Interviewer: The target is an HxlR family transcriptional regulator from Bacteroidales: MENQCDKKAFYFQDRVYNCSLNLAIELIGGKWKPMMIYHLKDGALRSSDLQRAMGDISNKMFTQAARELERSNLIERIIYPVIPPKVEYKLTQLGESALPIVLHLADWGAMVSEEHPGNS

The starting binder is this nanobody: QVQLQESGGGSVQPGGSLTLSCAASGYDDSTVANGWFRQAPGKENEGVAAITIFRHTATYADSVKGRFTISRDNAKDTVYLRMNSLKPEDTAIYYCASIDENEDVNKLYAYWGQGTQVTVSS

Modelled complex:
């Protein structure tokens, strides 16, 4: 069976993908993962500050997005040995490589909004 | 439920070295890091070091940076604290900890073992 995307297999963390776009979407797709990457563009943030910057995200969705990005090696969790323990997040080198893509998504959204404003 | 057993404590002269070990069992997805905490006589508990399970990202209290090293062997579920250049101020009961999260990654909980005594005699 032939891959319809690039006619070769793509591998990441012991997973195989038939298309590099499927890999990219799994890594940074969805509503909240690109938002998390975006809000870490200027460096590490305390987890509560990051969640607040992301707006109306629920604790459950924030936790899920953070865990998925960490398992995909796009963000790094930094845990400080204080009482109670504190956590910060920062982009890894791989996460930083995804940032231009996320910024392009934001630019495209701005273009769409300007051309289809519909606002009152 | 995580069970934590510390070992490797003892007495050492200033400038000496010790390595503490912590055997953990019952690890699950709620545990995100391990740590070492300590309580010196007459003092409040303080954190010493933490290491994340997935990426092994280590952090340290300022008082031990450059002297202590935390590491983890994921295959054995064992956490280590290598302590070099020990000082009398390092005398304390050292506790291994599991650092857990529940539904809120902003709120972490530390669960401590029984502790092991480290004494640095002056």
């Amino acid at each position: 069976m032939e891959n319809q995307c690039d006619k070769k297999a793509f591998y990441f963390q012991d997973r195989v993908y038939n298309c590099s776009l499927n890999l990219a979407i799994e890594l940074i797709g969805g509503k909240w993962k690109p938002m998390m990457i975006y809000h870490l563009k200027d460096g590490a943030l305390r987890s509560s500050d990051l969640q607040r910057a992301m707006g109306d995200i629920s604790n459950k969705m924030f936790t899920q997005a953070a865990r998925e990005l960490e398992r995909s090696n796009l963000i790094e969790r930094i845990i400080y040995p204080v009482i109670p323990p504190k956590v910060e997040y920062k982009l890894t080198q791989l996460g930083e490589s995804a940032l231009p893509i996320v910024l392009h998504l934001a630019d495209w959204g701005a273009m769409v909004s300007e051309e289809h404003p519909g606002n009152s | 439920q995580v069970q934590l057993q510390e070992s490797g404590g003892g007495s050492v002269q200033p400038g000496g070295s010790l390595t503490l070990s912590c055997a953990a069992s019952g690890y699950d997805d709620s545990t995100v890091a391990n740590g070492w905490f300590r309580q010196a006589p007459g003092k409040e508990n303080e954190g010493v070091a933490a290491i994340t399970i997935f990426r092994h990202t280590a952090t340290y209290a300022d008082s031990v940076k450059g002297r202590f090293t935390i590491s983890r062997d994921n295959a054995k579920d064992t956490v280590y604290l290598r302590m070099n250049s020990l000082k009398p101020e390092d005398t304390a009961i050292y506790y291994c900890a599991s650092i857990d999260e529940n539904e809120d990654v902003n709120k972490l909980y530390a669960y401590w073992g029984q502790g092991t005594q480290v004494t640095v005699s002056s």

Designer: Nothing here is measured; every structure and every effect on binding is a model's prediction.

Interviewer: With each chain numbered sequentially, do the binder edits Val32Met and Phe54Asn sacrifice binding strength?

Designer: Yes, predicted strength falls sharply, so the starting design remains the parent. In CDR1, Val32 rests against target Arg77 and Ile79, while methionine finds no steady partner. In CDR2, Phe54 lies against target Glu70 and Arg71, while asparagine only grazes Glu70. Either loss could matter.

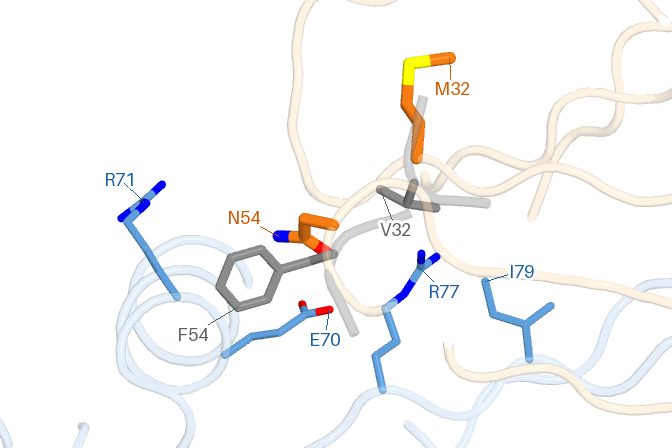
Phe54Asn and Val32Met, with old side chains gray, new ones orange, and target Glu70, Arg71, Arg77 and Ile79 blue. Throughout, dashed lines are the polar contacts of just the one model drawn; the discussion ignores those that don't recur across predictions.

Interviewer: Give me a call on Thr57Arg with Asn106Tyr: keep, cut, or indifferent?

Designer: Indifferent; predicted binding is flat, and the parent stays. CDR2's Arg57 replaces a hydrogen bond to target Glu76 with a salt bridge. CDR3's Tyr106 gives up asparagine's hydrogen bonds to target Ser47, Ser48 and Gln51. The changes may cancel, or both may matter little.

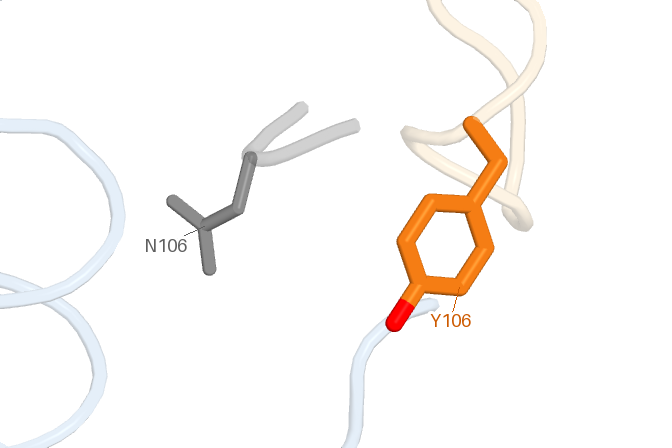
Asn106Tyr, with the old binder laid onto the new pose.

Interviewer: Classify Glu103Asn with Ala110Leu as affinity-enhancing, affinity-reducing, or neutral.

Designer: Affinity-enhancing in the model, making this the new parent. Both sit in CDR3. Position 103 loses its backbone hydrogen bond to target Thr63, while position 110 still meets target Pro85. Leucine may cover that nonpolar ring better than alanine, but neither edit is isolated.

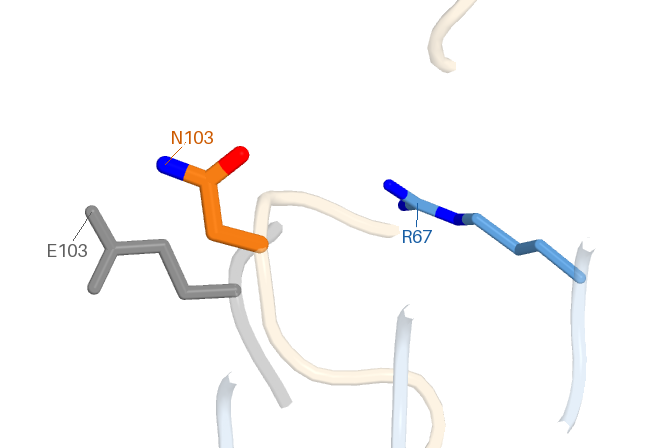
Glu103Asn beside target Arg67.

Interviewer: Is Asp104Glu with Leu108Met a favourable change for binding?

Designer: It is predicted to be neutral, so neither carries forward. In CDR3, Glu104 gains a backbone hydrogen bond to target Asn59. Met108 keeps leucine's contacts with target Pro85 and Val87 but loses Ile79. Another flexible, hydrophobic side chain seems acceptable there.

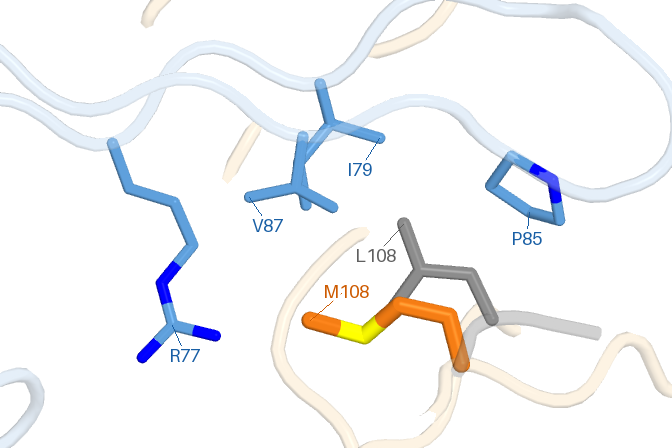
Leu108Met among target Arg77, Ile79, Pro85 and Val87.

Interviewer: Do Phe54Gly and Asn102His sacrifice binding strength?

Designer: No, computed strength is preserved, though the parent stays. Glycine loses the ring's packing against target Glu70 and Arg71, suggesting that it is dispensable. CDR3's position 102 still bonds to target Arg67 through its backbone, which either residue can supply.

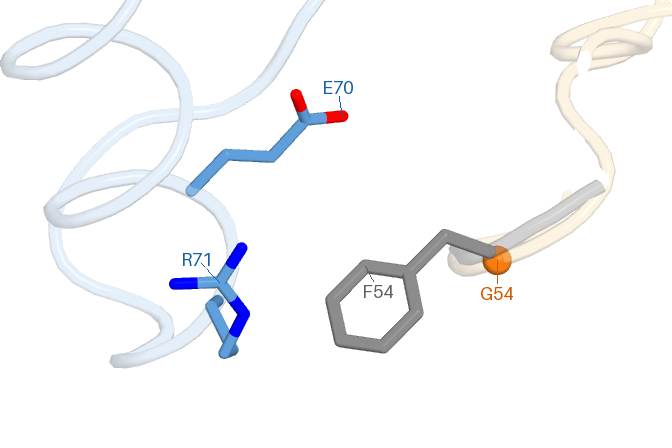
Phe54Gly beside target Glu70 and Arg71.

Interviewer: Keep, cut, or indifferent on Ile99Thr with Asn103Ala?

Designer: Cut; predicted binding is far worse. CDR3's Ile99 nestles against target Ile79 and Pro85, and the smaller, polar threonine holds neither. The pose shifts: Ala103 now meets target Pro85, while binder Leu108 loses target Pro85 and Val87. A disrupted hydrophobic cluster is a plausible cause.

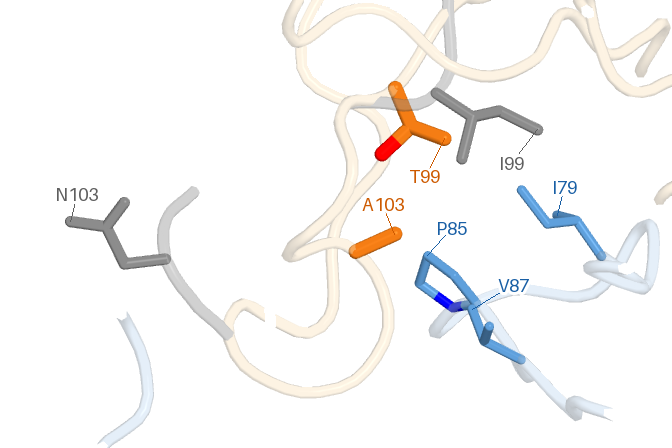
Asn103Ala and Ile99Thr near target Ile79, Pro85 and Val87, with the old binder laid onto the new pose.

Interviewer: How would you classify the effect of Asp104Asn with Leu108Asn on affinity?

Designer: Strongly affinity-reducing, by prediction. Position 104 stays in glancing contact with target Asn59. Asn108 gains a hydrogen bond to the backbone of target Pro85 but loses leucine's packing against target Ile79 and Val87. A polar amide probably suits this greasy patch poorly. Binder Glu101 also loses its salt bridge to target Arg67.

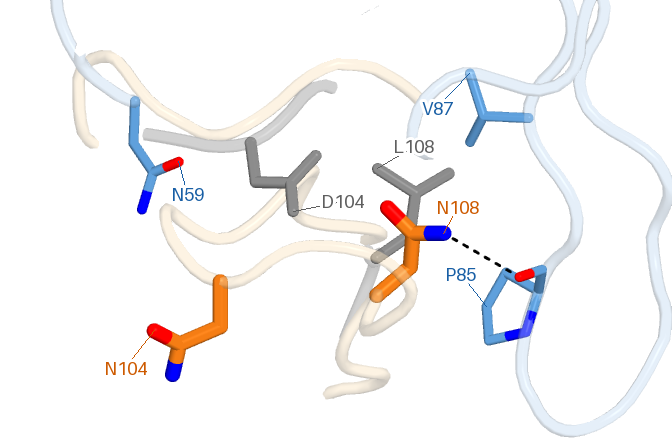
Leu108Asn and Asp104Asn near target Asn59, Pro85 and Val87, with the old binder laid onto the new pose.

Interviewer: Could you say whether Asn106Arg with Leu110Gly is favourable?

Designer: It is unfavourable for modelled binding. Arg106 loses the hydrogen bonds to target Ser47, Ser48 and Gln51. Gly110 no longer reaches target Pro85, and binder Ile99 loses that contact too. Since the Tyr106 design sheds the same bonds without a net penalty, I suspect the uncovered proline.

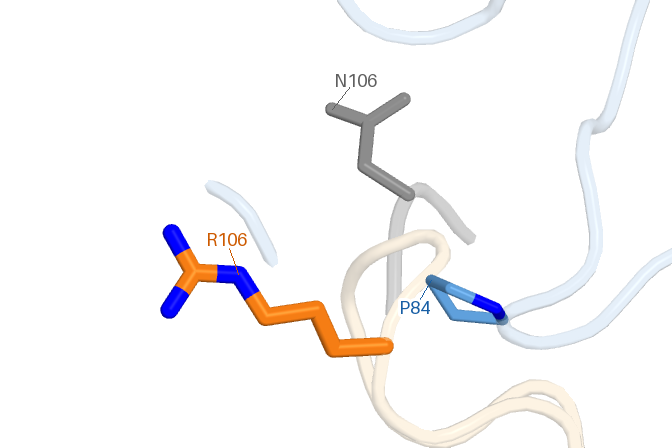
Asn106Arg near target Pro84, with the old binder laid onto the new pose.

Interviewer: Do Ala33Leu and Val105Thr sacrifice binding strength?

Designer: Yes, the predicted loss is large. In the parent, CDR1's Ala33 just brushes target Ile79, and CDR3's Val105 sits against target Phe62 and Thr63. The model cannot place this design reliably, so there are no new contacts to explain the result.

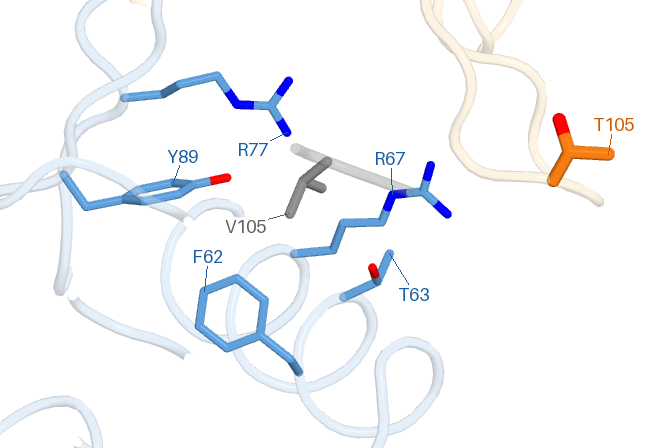
Val105Thr laid onto the parent's pose, near target Phe62, Thr63, Arg67, Arg77 and Tyr89.

Interviewer: What is your call on Val105Ile with Leu108Ile?

Designer: Cut; expected binding worsens. Ile105 still touches target Phe62 and Thr63 but loses a backbone hydrogen bond to the latter. Ile108 loses target Ile79, and the binder's framework residues Phe37 and Trp112 lose target Pro81 and Ile83, respectively. Both edits stay hydrophobic, so shape appears to matter too.

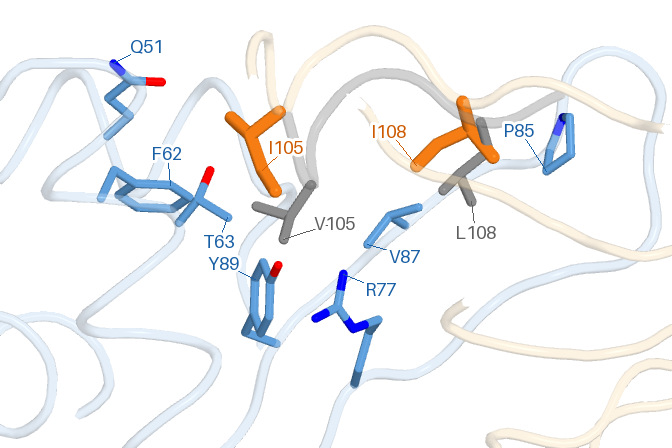
Val105Ile and Leu108Ile among target residues including Phe62, Thr63, Pro85 and Val87.

Interviewer: Is Phe54Tyr with Glu101Asn affinity-enhancing, affinity-reducing, or neutral?

Designer: Affinity-reducing, by a wide predicted margin. Tyr54 only skims target Glu70 and Arg71. In CDR3, neutral Asn101 loses glutamate's salt bridges to target Arg67 and Arg77. Given that the Gly54 design holds up, the missing charge is the likelier cause.

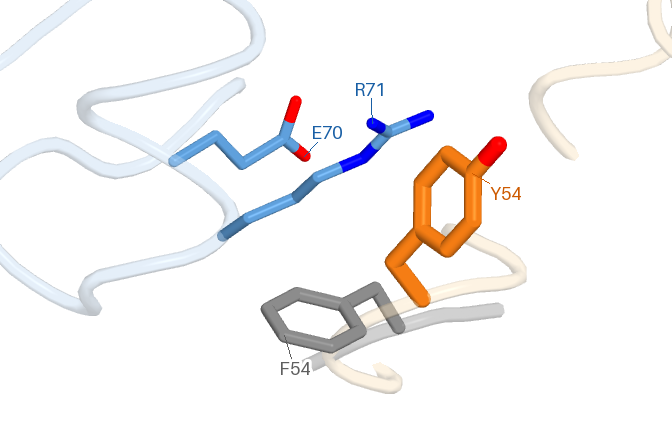
Phe54Tyr beside target Glu70 and Arg71.

Interviewer: Is Ala50Val with Thr59Trp a favourable change?

Designer: No, the prediction is highly unfavourable. In CDR2, Val50 adds contact with target Ile79. Trp59 leans on target Tyr80 and Pro81 but loses threonine's hydrogen bond to the backbone of target Ile79, and binder Thr52 also loses that residue. The missing bond or the extra bulk could be responsible.

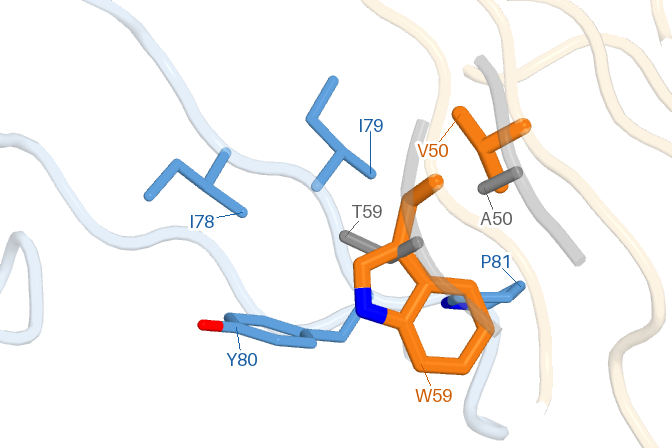
Thr59Trp and Ala50Val along target Ile78, Ile79, Tyr80 and Pro81.

Interviewer: Is any strength sacrificed with His56Gly and Val105Thr?

Designer: No, modelled strength is about the same, and the parent stays. CDR2's position 56 has no stable target contact either way. Thr105 gives up valine's contacts with target Phe62 and Thr63 and merely brushes Asn59. That tolerance points to Ala33Leu as the earlier problem, perhaps through crowding.

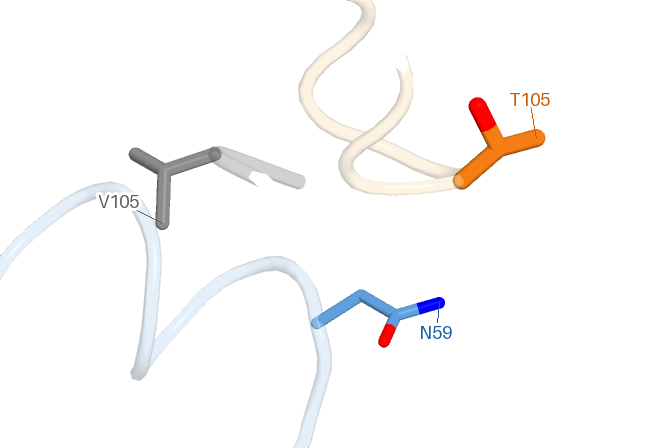
Val105Thr near target Asn59, with the old binder laid onto the new pose.

Interviewer: Give me a call on Phe54Tyr with Asn106Gly.

Designer: Indifferent; computed binding is flat. Tyr54 keeps the ring's packing and adds a hydrogen bond to the backbone of target Arg71. Gly106 loses asparagine's hydrogen bonds and hardly reaches target Ser47. Tyrosine being tolerated here strengthens the case against Glu101Asn.

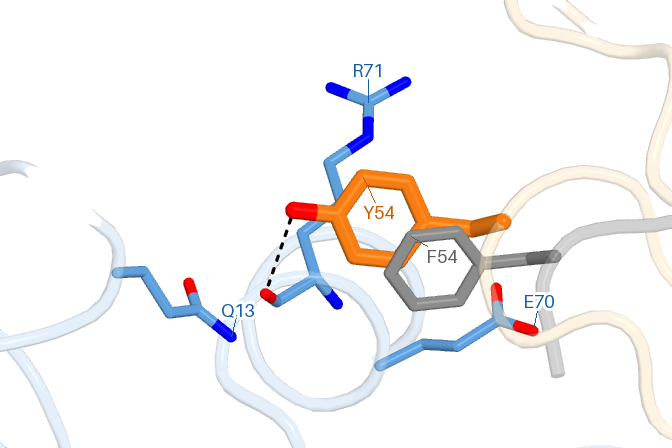
Phe54Tyr with target Gln13, Glu70 and Arg71.

Interviewer: Classify Phe54Tyr paired with Asn106Asp.

Designer: Neutral for predicted affinity, so the parent is unchanged. Tyr54 again bonds to target Arg71, while Asp106 rests against target Ser48 without asparagine's hydrogen bonds. Those bonds may be worth little, as often happens when water can satisfy the same groups.

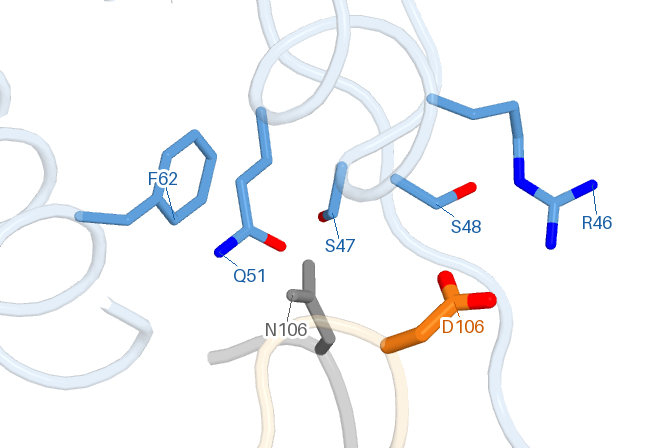
Asn106Asp among target Arg46, Ser47, Ser48, Gln51 and Phe62.

Interviewer: Would Glu101Asp with Val105Thr be favourable?

Designer: Yes, it is predicted to be favourable and becomes the parent. Asp101 keeps the salt bridges to target Arg67 and Arg77 and adds packing against target Thr63, where Thr105 now has only faint contact. Binder Asn103 also gains packing against target Lys60. Val105Thr brings no gain alongside His56Gly, so the shorter acid probably helps, though the two may cooperate.

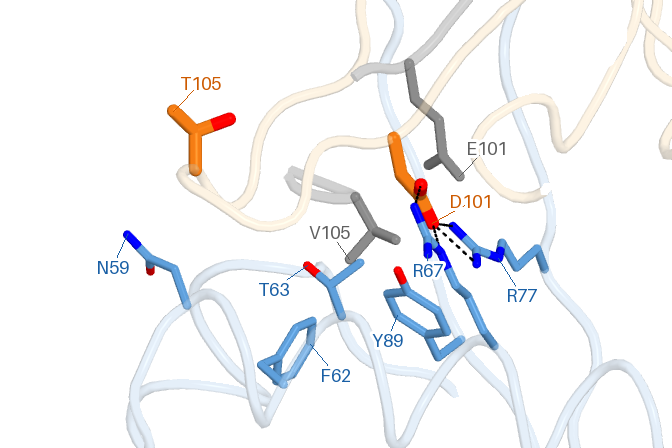
Glu101Asp and Val105Thr among target Asn59, Phe62, Thr63, Arg67, Arg77 and Tyr89.

Interviewer: Do Arg55Leu and Asn103Glu sacrifice binding strength?

Designer: No, predicted strength improves, and both carry forward. CDR2's Leu55 lies against target Asn73 and Glu76 without arginine's hydrogen bond and salt bridge. Glu103 keeps the backbone bond to target Lys60 and adds packing against target Thr63, a hydrogen bond to Gln64 and a salt bridge to Arg67. This restores the starting residue with richer contacts, perhaps because its neighbours have changed, but either edit could supply the gain.

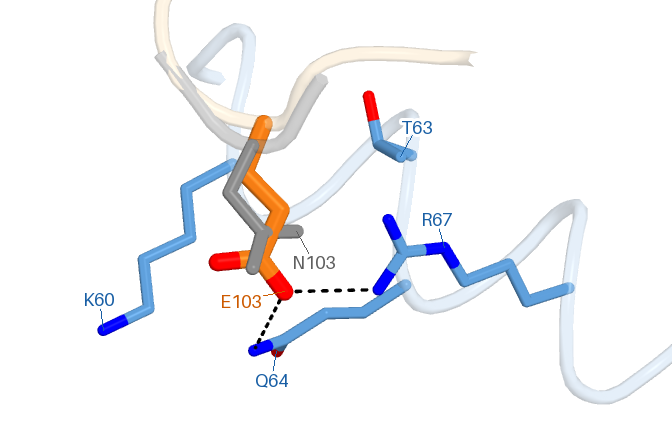
Asn103Glu with target Lys60, Thr63, Gln64 and Arg67.

Interviewer: Keep, cut, or indifferent on Ser30Gly with Asp104Glu?

Designer: Indifferent; expected binding is level, so the parent stays. CDR1's position 30 grazes target Arg67 before and after. Position 104 bonds to target Asn59 through its backbone with either acid, so side-chain length seems unimportant.

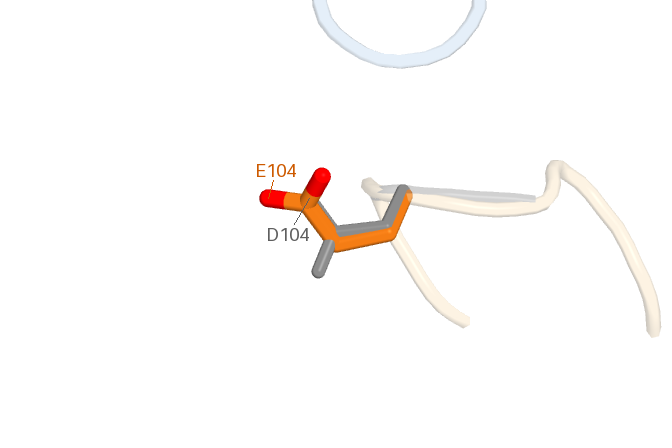
Asp104Glu on the binder.

Interviewer: Which design is best overall?

Designer: The one carrying Arg55Leu, Glu101Asp, Val105Thr and Ala110Leu. It has a confidently modelled interface and is predicted to bind far better than the start: QVQLQESGGGSVQPGGSLTLSCAASGYDDSTVANGWFRQAPGKENEGVAAITIFLHTATYADSVKGRFTISRDNAKDTVYLRMNSLKPEDTAIYYCASIDDNEDTNKLYLYWGQGTQVTVSS

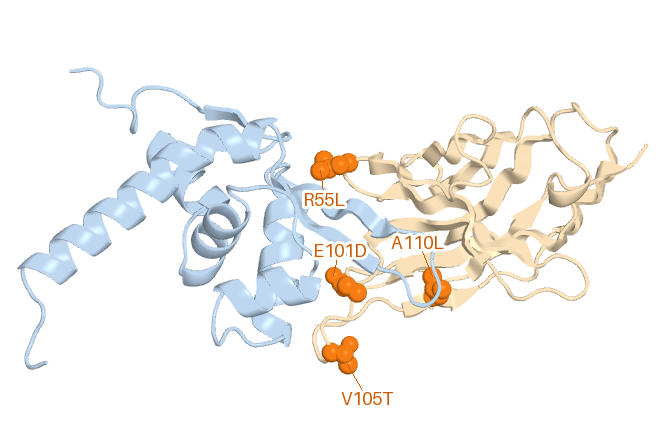
The final complex, with the target pale blue, the binder pale orange and side chains that differ from the start as orange spheres.

Interviewer: What does this target want from a binder?

Designer: The predictions favour hydrophobic cover for target Ile79, Pro81, Ile83, Pro85 and Val87, supplied by binder Ile99, Leu108 and Leu110, with framework Phe37 and Trp112. They also favour acids facing the target's arginines: binder Asp101 bridges target Arg67 and Arg77, supported by binder Glu103. Near the target's strand, they favour compact residues at binder positions 32, 33 and 50, and Thr59 for its hydrogen bond to the target backbone.

Binder positions 54, 56, 102, 104 and 106 look more forgiving. Because the edits come in pairs, individual preferences remain inferences. Still, the predictions argue against removing the binder's charge at 101, putting polar residues at 99 or 108, stripping the side chain from 110, or adding bulk at 32, 33, 50 and 59.